# Nanobody variants against Flavobacteriaceae TsaE

The surface this nanobody covers is a patchwork of helix, strand and loop on TsaE, a tRNA threonylcarbamoyladenosine biosynthesis protein from Flavobacteriaceae. Every structure and outcome here is computed, not measured in a laboratory.

Target sequence: MQISYDLSDIEAIADKIVTTVRSNVLLFYGEMGAGKTTLIKAIVKKLGVTDTISSPTFSIVNEYVTGNEQLIYHFDFYRITNQEEALDMGFEEYIFNGDWIFIEWPDNISKFLPNEADIIKIEKQNTNKRVISIN

Starting nanobody: QLQLVESGGGLVQPGGSLRLSCAASGFTFKDYSMAWVRQPHGKGLEYIATIRSKFGKTWYSDSVKGRFTISRDNAKNTLYLQMNSLKPEDTAMYYCARLKRRGGQIEVGYKGQGTQVTVSS

A model of the two together, with the target as the first chain:
């Protein structure tokens, strides 16, 4: 599925993603500045976050809890240089425990990615316009 | 008026099977992770199986893995536990529970009144 959208419409895209995806692991692909983090924050808001876990064990993961008690993990692997760091942090346990798992720069830990995941690709068209590909 | 009403308990011989049901009302069932917990007489609660709200991911304690199956029907607001190969040590009050999180930890947010399962020859 492919959708063209303006950044002002990001809440509608977040809603579409939440209703469309078939797994709890979403892999976000796109160049720096494509809007991956902005979209993830919109999805987190759509899911009804009421709390953030203020002292995460690792700086590359953000943890959220929703009003209906779902646990959200947002990983940003941009700065990771050795895939074994994912093993050292217990990435597999995060995948097992999380209700929603959003991963930026997933190719940086490709060895540890789960077999079932939804793929989200964002391409910048111009300053305000994006094309999103869902699977 | 959140309600969880368990049913399907009873007396069964070792090696037998039972299917527990839990009718949920007063909340949007499909949006919550659910569990079966049990309490043997005079002991604490034991988490035996959980099922996530979205995507249906399950967990089982080692004591029941391979013998028990948790499932849910979101259209009927019903949680199930299929219990096979029952053992005397499975004798307990069984509760349907809605889970909550506290600082990322799973705990019981609400449980029903329970249904008794007795495994005895």

Numbering runs sequentially along each chain, without an antibody scheme. On the target, the patch includes helical V18 and I95 to N97, strand residues V65, E69 to L71 and W100, and loop residues V21 to N24, N68 and D99. Each mutant is built from, and compared with, the best binder so far, called the incumbent.

## 1. K54D

This swap reverses a charge in the binder's second binding loop, CDR2. The starting design has no dependable placement on the target, so K54's partners are unknown. With K54D, the modelled complex seems more loosely bound, and lysine stays. The mutant's placement is also uncertain, so a preference for positive charge here is only a guess.

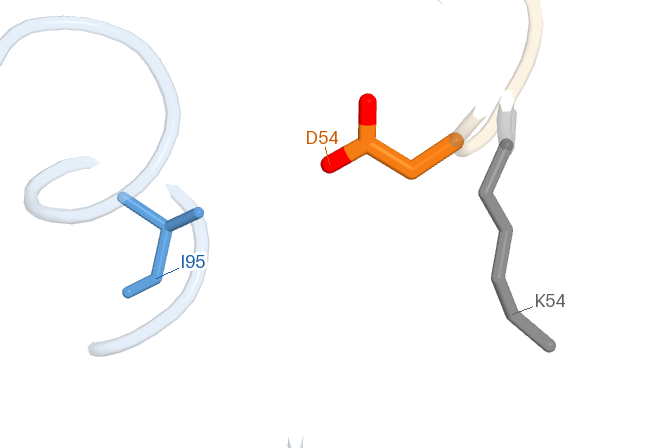
K54D is overlaid near target I95, with the old side chain gray, the new one orange and the target blue. Dashes in these pictures mark polar contacts in a single prediction; the text counts only contacts that most of the models share.

## 2. Y32E

In the binder's CDR1, aromatic Y32, with no assignable contacts, becomes an acidic glutamate. Judged against the incumbent, this mutant's predicted hold on the target is looser, and the swap is dropped. Losing the ring may cost packing, but no reliable structure confirms that.

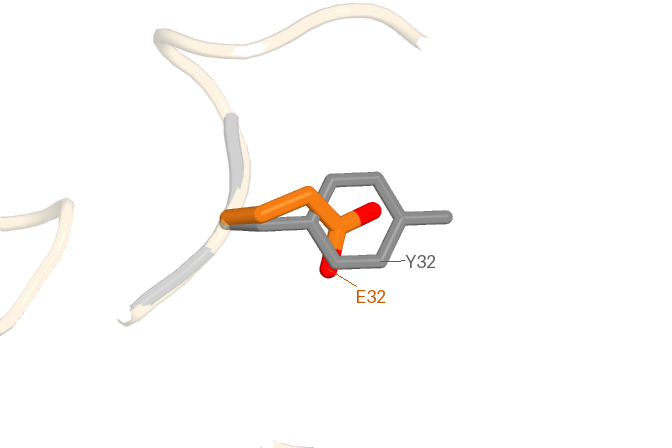
Y32E is shown in overlay, with no target residue close enough to draw.

## 3. R101Y

Binder R101, in CDR3 and without established partners, trades its positive charge for an aromatic ring. For the R101Y mutant, predicted binding deteriorates, so arginine remains. The docking is too uncertain to show why.

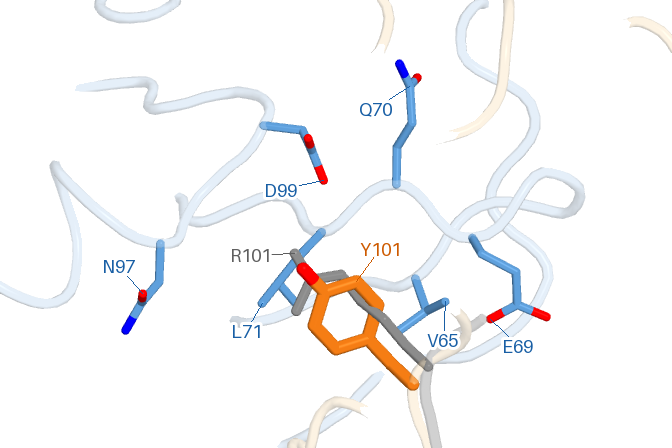
R101Y is shown with target V65, E69, Q70, L71, N97 and D99.

## 4. T58L

At the end of CDR2, the binder's small polar T58, whose contacts are unresolved, becomes a hydrophobic leucine. Following T58L, the computed complex shows essentially unchanged binding, and the incumbent stands. The mutant likewise lacks a settled position on the target.

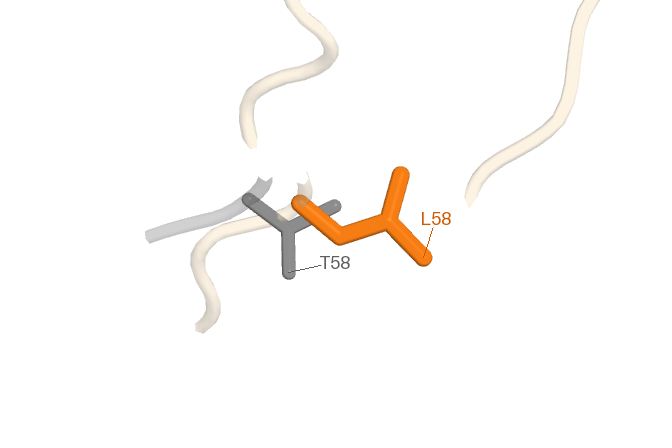
T58L is shown with no target residue within drawing range.

## 5. F55N

This CDR2 swap replaces binder F55, which has no reliably placed partners, with a small amide. Bearing F55N, the binder is predicted to bind less strongly, so phenylalanine is retained. Lost hydrophobic surface is a plausible cause, though the mutant offers no trustworthy contacts.

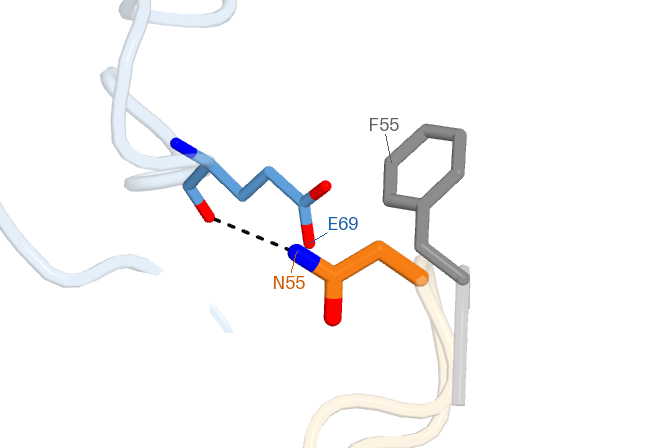
F55N is shown in overlay near target E69.

## 6. R52H

Binder R52, another CDR2 residue with undetermined contacts, becomes a shorter, mostly neutral histidine. If R52H is introduced, the computed verdict for binding is impairment, and the swap is set aside. Reach or charge may matter, but the complex remains too poorly defined to tell.

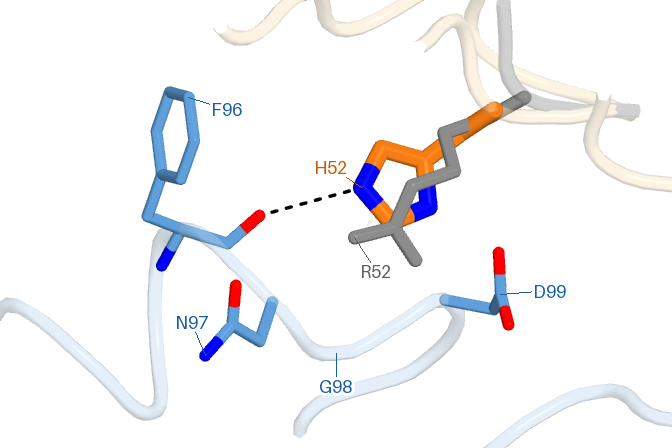
R52H is shown beside target F96, N97, G98 and D99.

## 7. R101K

Lysine keeps the positive charge of binder R101, whose partners are still unknown, but removes its guanidinium group. With R101K, the modelled complex seems more loosely bound, and the incumbent is unchanged. No clear placement emerges, but charge alone apparently does not account for this position's preferences.

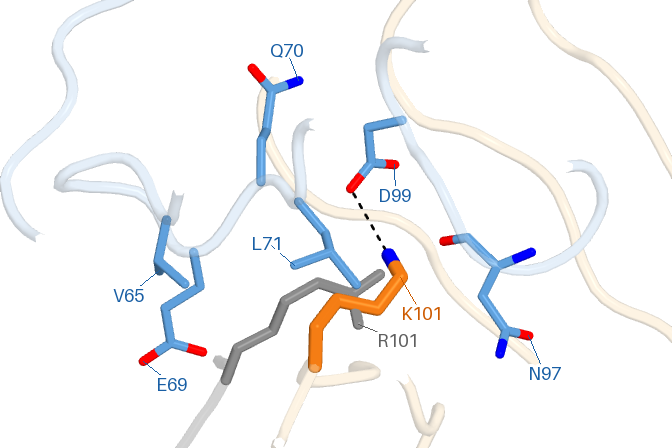
R101K is shown with target V65, E69, Q70, L71, N97 and D99.

## 8. R101V and I106M

Two binder CDR3 residues without defined contacts change together: R101 to compact valine and I106 to flexible methionine. Judged against the incumbent, the double mutant's predicted hold is far firmer, and both swaps carry forward.

The binder now takes a credible position. Its V101 rests against target V65, E69 and L71 and makes a backbone hydrogen bond to E69, while its M106 only grazes target E69 and D99. A short, branched hydrophobe plausibly fits this strand surface better than arginine, lysine or tyrosine. Neither swap is tested alone, however, so the gain belongs to the pair.

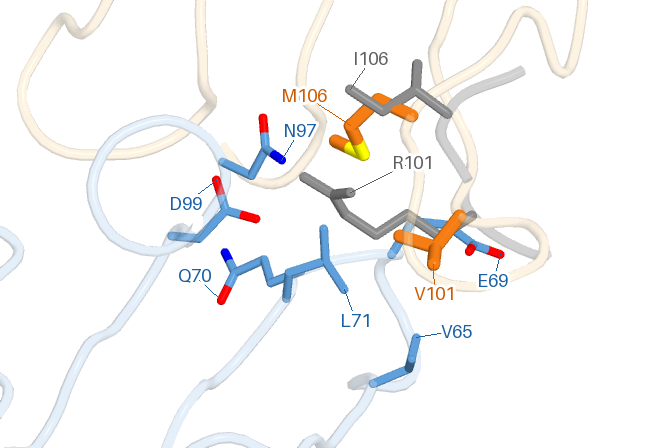
R101V and I106M are shown with target V65, E69, Q70, L71, N97 and D99.

## 9. F55K

Lysine replaces binder F55, which in the incumbent nestles against target loop residues V21 to N24 and the ring of W100. For the F55K mutant, predicted binding deteriorates sharply, and F55 stays. The binder loses its defined placement. Since asparagine also fares worse, this site probably favors a broad nonpolar ring over polar or charged groups.

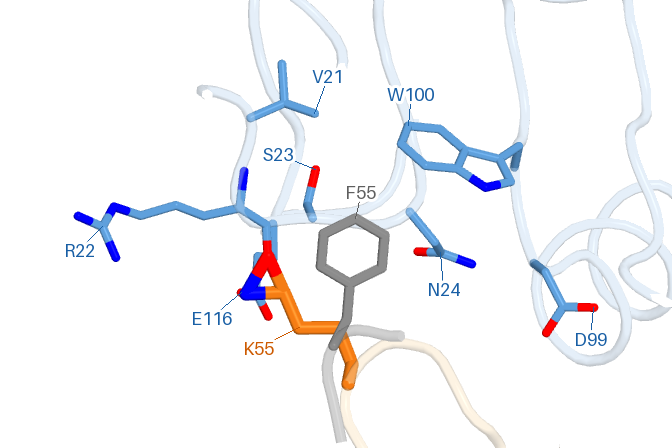
F55K is shown among target V21 to N24, D99, W100 and E116.

## 10. K100E

Binder K100, in CDR3, lies against target E69, and this swap reverses its charge. Following K100E, the computed complex shows impaired binding, so lysine is kept. The glutamate still touches target E69, bringing two negative charges together, and their repulsion is the likely cost.

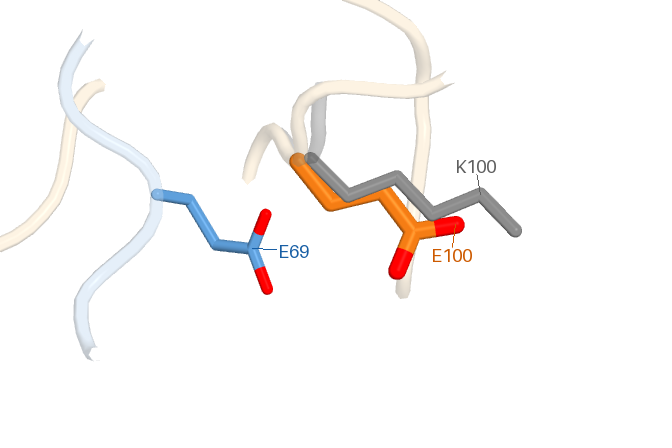
K100E is shown next to target E69.

## 11. D31H

In CDR1, binder D31 leans on target N68 and is exchanged for a bulkier histidine. Bearing D31H, the binder is expected to bind much less strongly, and the swap is discarded. The mutant can no longer be placed reliably. The ring may fit poorly against this target loop, or the lost charge may matter.

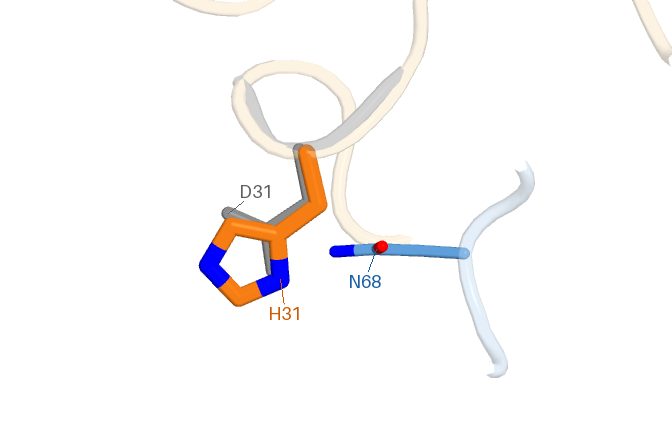
D31H is shown in overlay beside target N68.

## 12. S53G

Binder S53, in CDR2, hydrogen-bonds to target Q70, and glycine removes its side chain. If S53G is introduced, the predicted verdict is improved binding, making this mutant the incumbent. G53 only brushes target Q70 and D99, and the hydrogen bond is gone, so contacts do not explain the gain. Glycine may let the loop adopt a more comfortable backbone shape.

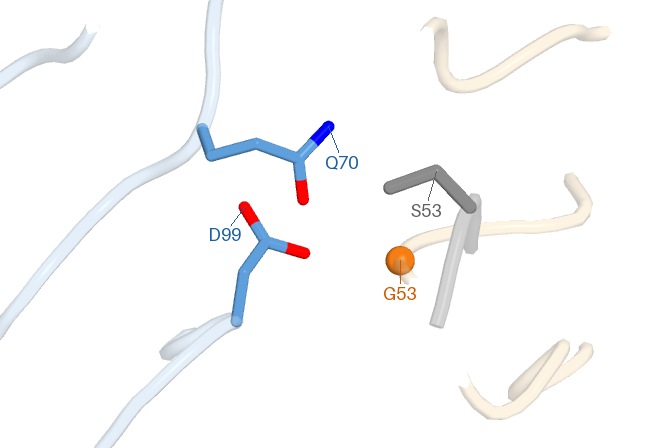
S53G is shown with target Q70 and D99.

## 13. Y32F and V101P

Binder Y32, which contacts target N68 and E69, loses its hydroxyl. Proline also replaces binder V101, which sits on target V65, E69 and L71 with a backbone hydrogen bond to E69. With both swaps, the modelled complex seems far more loosely bound, and neither is kept.

No dependable docking remains. Proline lacks an amide hydrogen and restricts the backbone, so it could disrupt that bond, but its effect cannot be separated from the hydroxyl's loss.

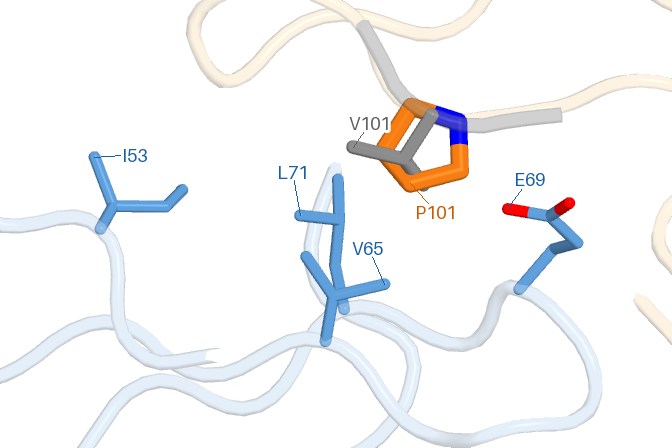
V101P is shown with target I53, V65, E69 and L71.

## 14. D31Q

Binder D31, which touches target N68 and makes a backbone hydrogen bond to it, becomes a longer, neutral glutamine. Judged against the incumbent, the mutant's predicted hold is much looser, so aspartate stays.

Q31 preserves both interactions, and binder M106 even gains contact with target L71, leaving the drop unexplained by contacts. Together with D31H, this suggests that aspartate's short length or negative charge matters.

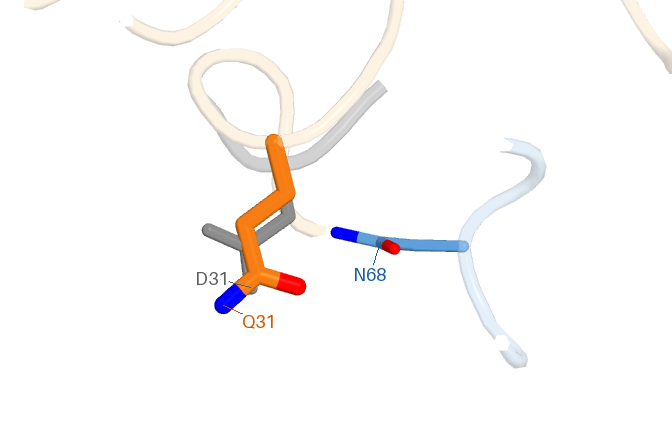
D31Q is shown beside target N68.

## 15. T58L

Leucine again replaces binder T58, which has no consistent target contact in this incumbent. For this T58L mutant, predicted binding improves, and the swap is adopted. L58 finds no lasting partner either, so the benefit may be indirect, perhaps through the shape of CDR2. The same swap is neutral in mutant 4, suggesting that its value depends on the surrounding sequence.

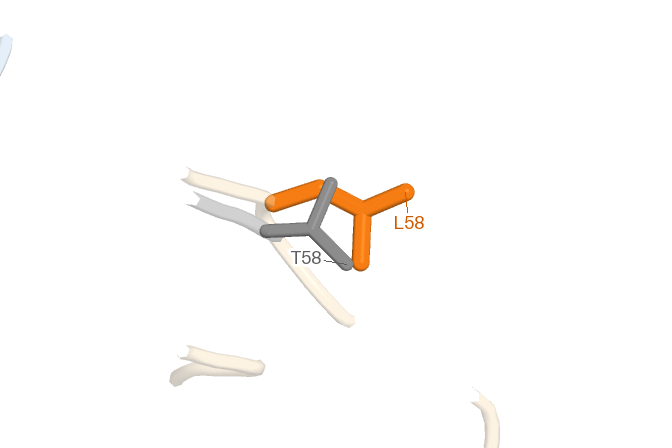
T58L is shown with no target residue near enough to draw.

## The best design and what the target wants

The best design carries S53G, T58L, R101V and I106M. Its predicted binding is far better than the starting nanobody's, although confidence in the interface is only moderate.

Best sequence: QLQLVESGGGLVQPGGSLRLSCAASGFTFKDYSMAWVRQPHGKGLEYIATIRGKFGKLWYSDSVKGRFTISRDNAKNTLYLQMNSLKPEDTAMYYCARLKVRGGQMEVGYKGQGTQVTVSS

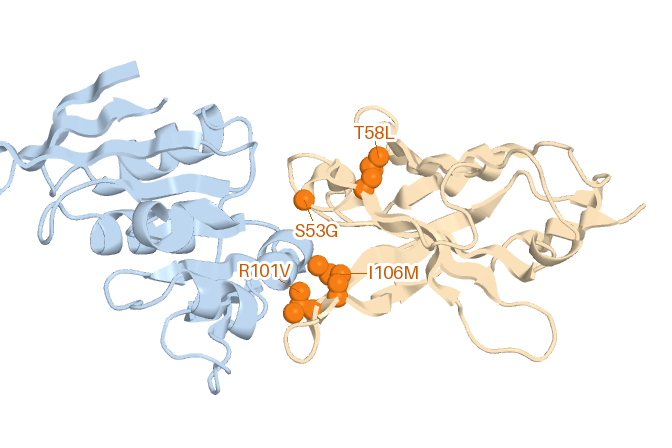
The whole complex shows the target in pale blue and the binder in pale orange, with side chains that differ from the start as orange spheres.

The predictions favor hydrophobic side chains at two sites: an aromatic binder F55 against target V21 to N24 and W100, and a compact binder V101, tested alongside M106, against target V65, E69 and L71. They also favor positive residues facing the target's acids, with binder K100 beside E69 and binder R52 in a salt bridge with D99. At target N68, they prefer the binder's short, acidic D31 and aromatic Y32.

Binder K54 hydrogen-bonds to the backbone of target V18 and lies against W100. Binder K57 bonds to the backbone of target I95 and F96, binder W59 rests on F96, and binder G104 makes a backbone hydrogen bond to target N97, though these three positions are untested. Glycine at binder position 53 and leucine at 58 appear to help indirectly.

On the binder, the predictions argue against acids at 32, 54 and 100, polar replacements at 55, histidine at 52, and histidine or glutamine at 31. They also disfavor long or bulky residues at 101, and proline there in combination with Y32F.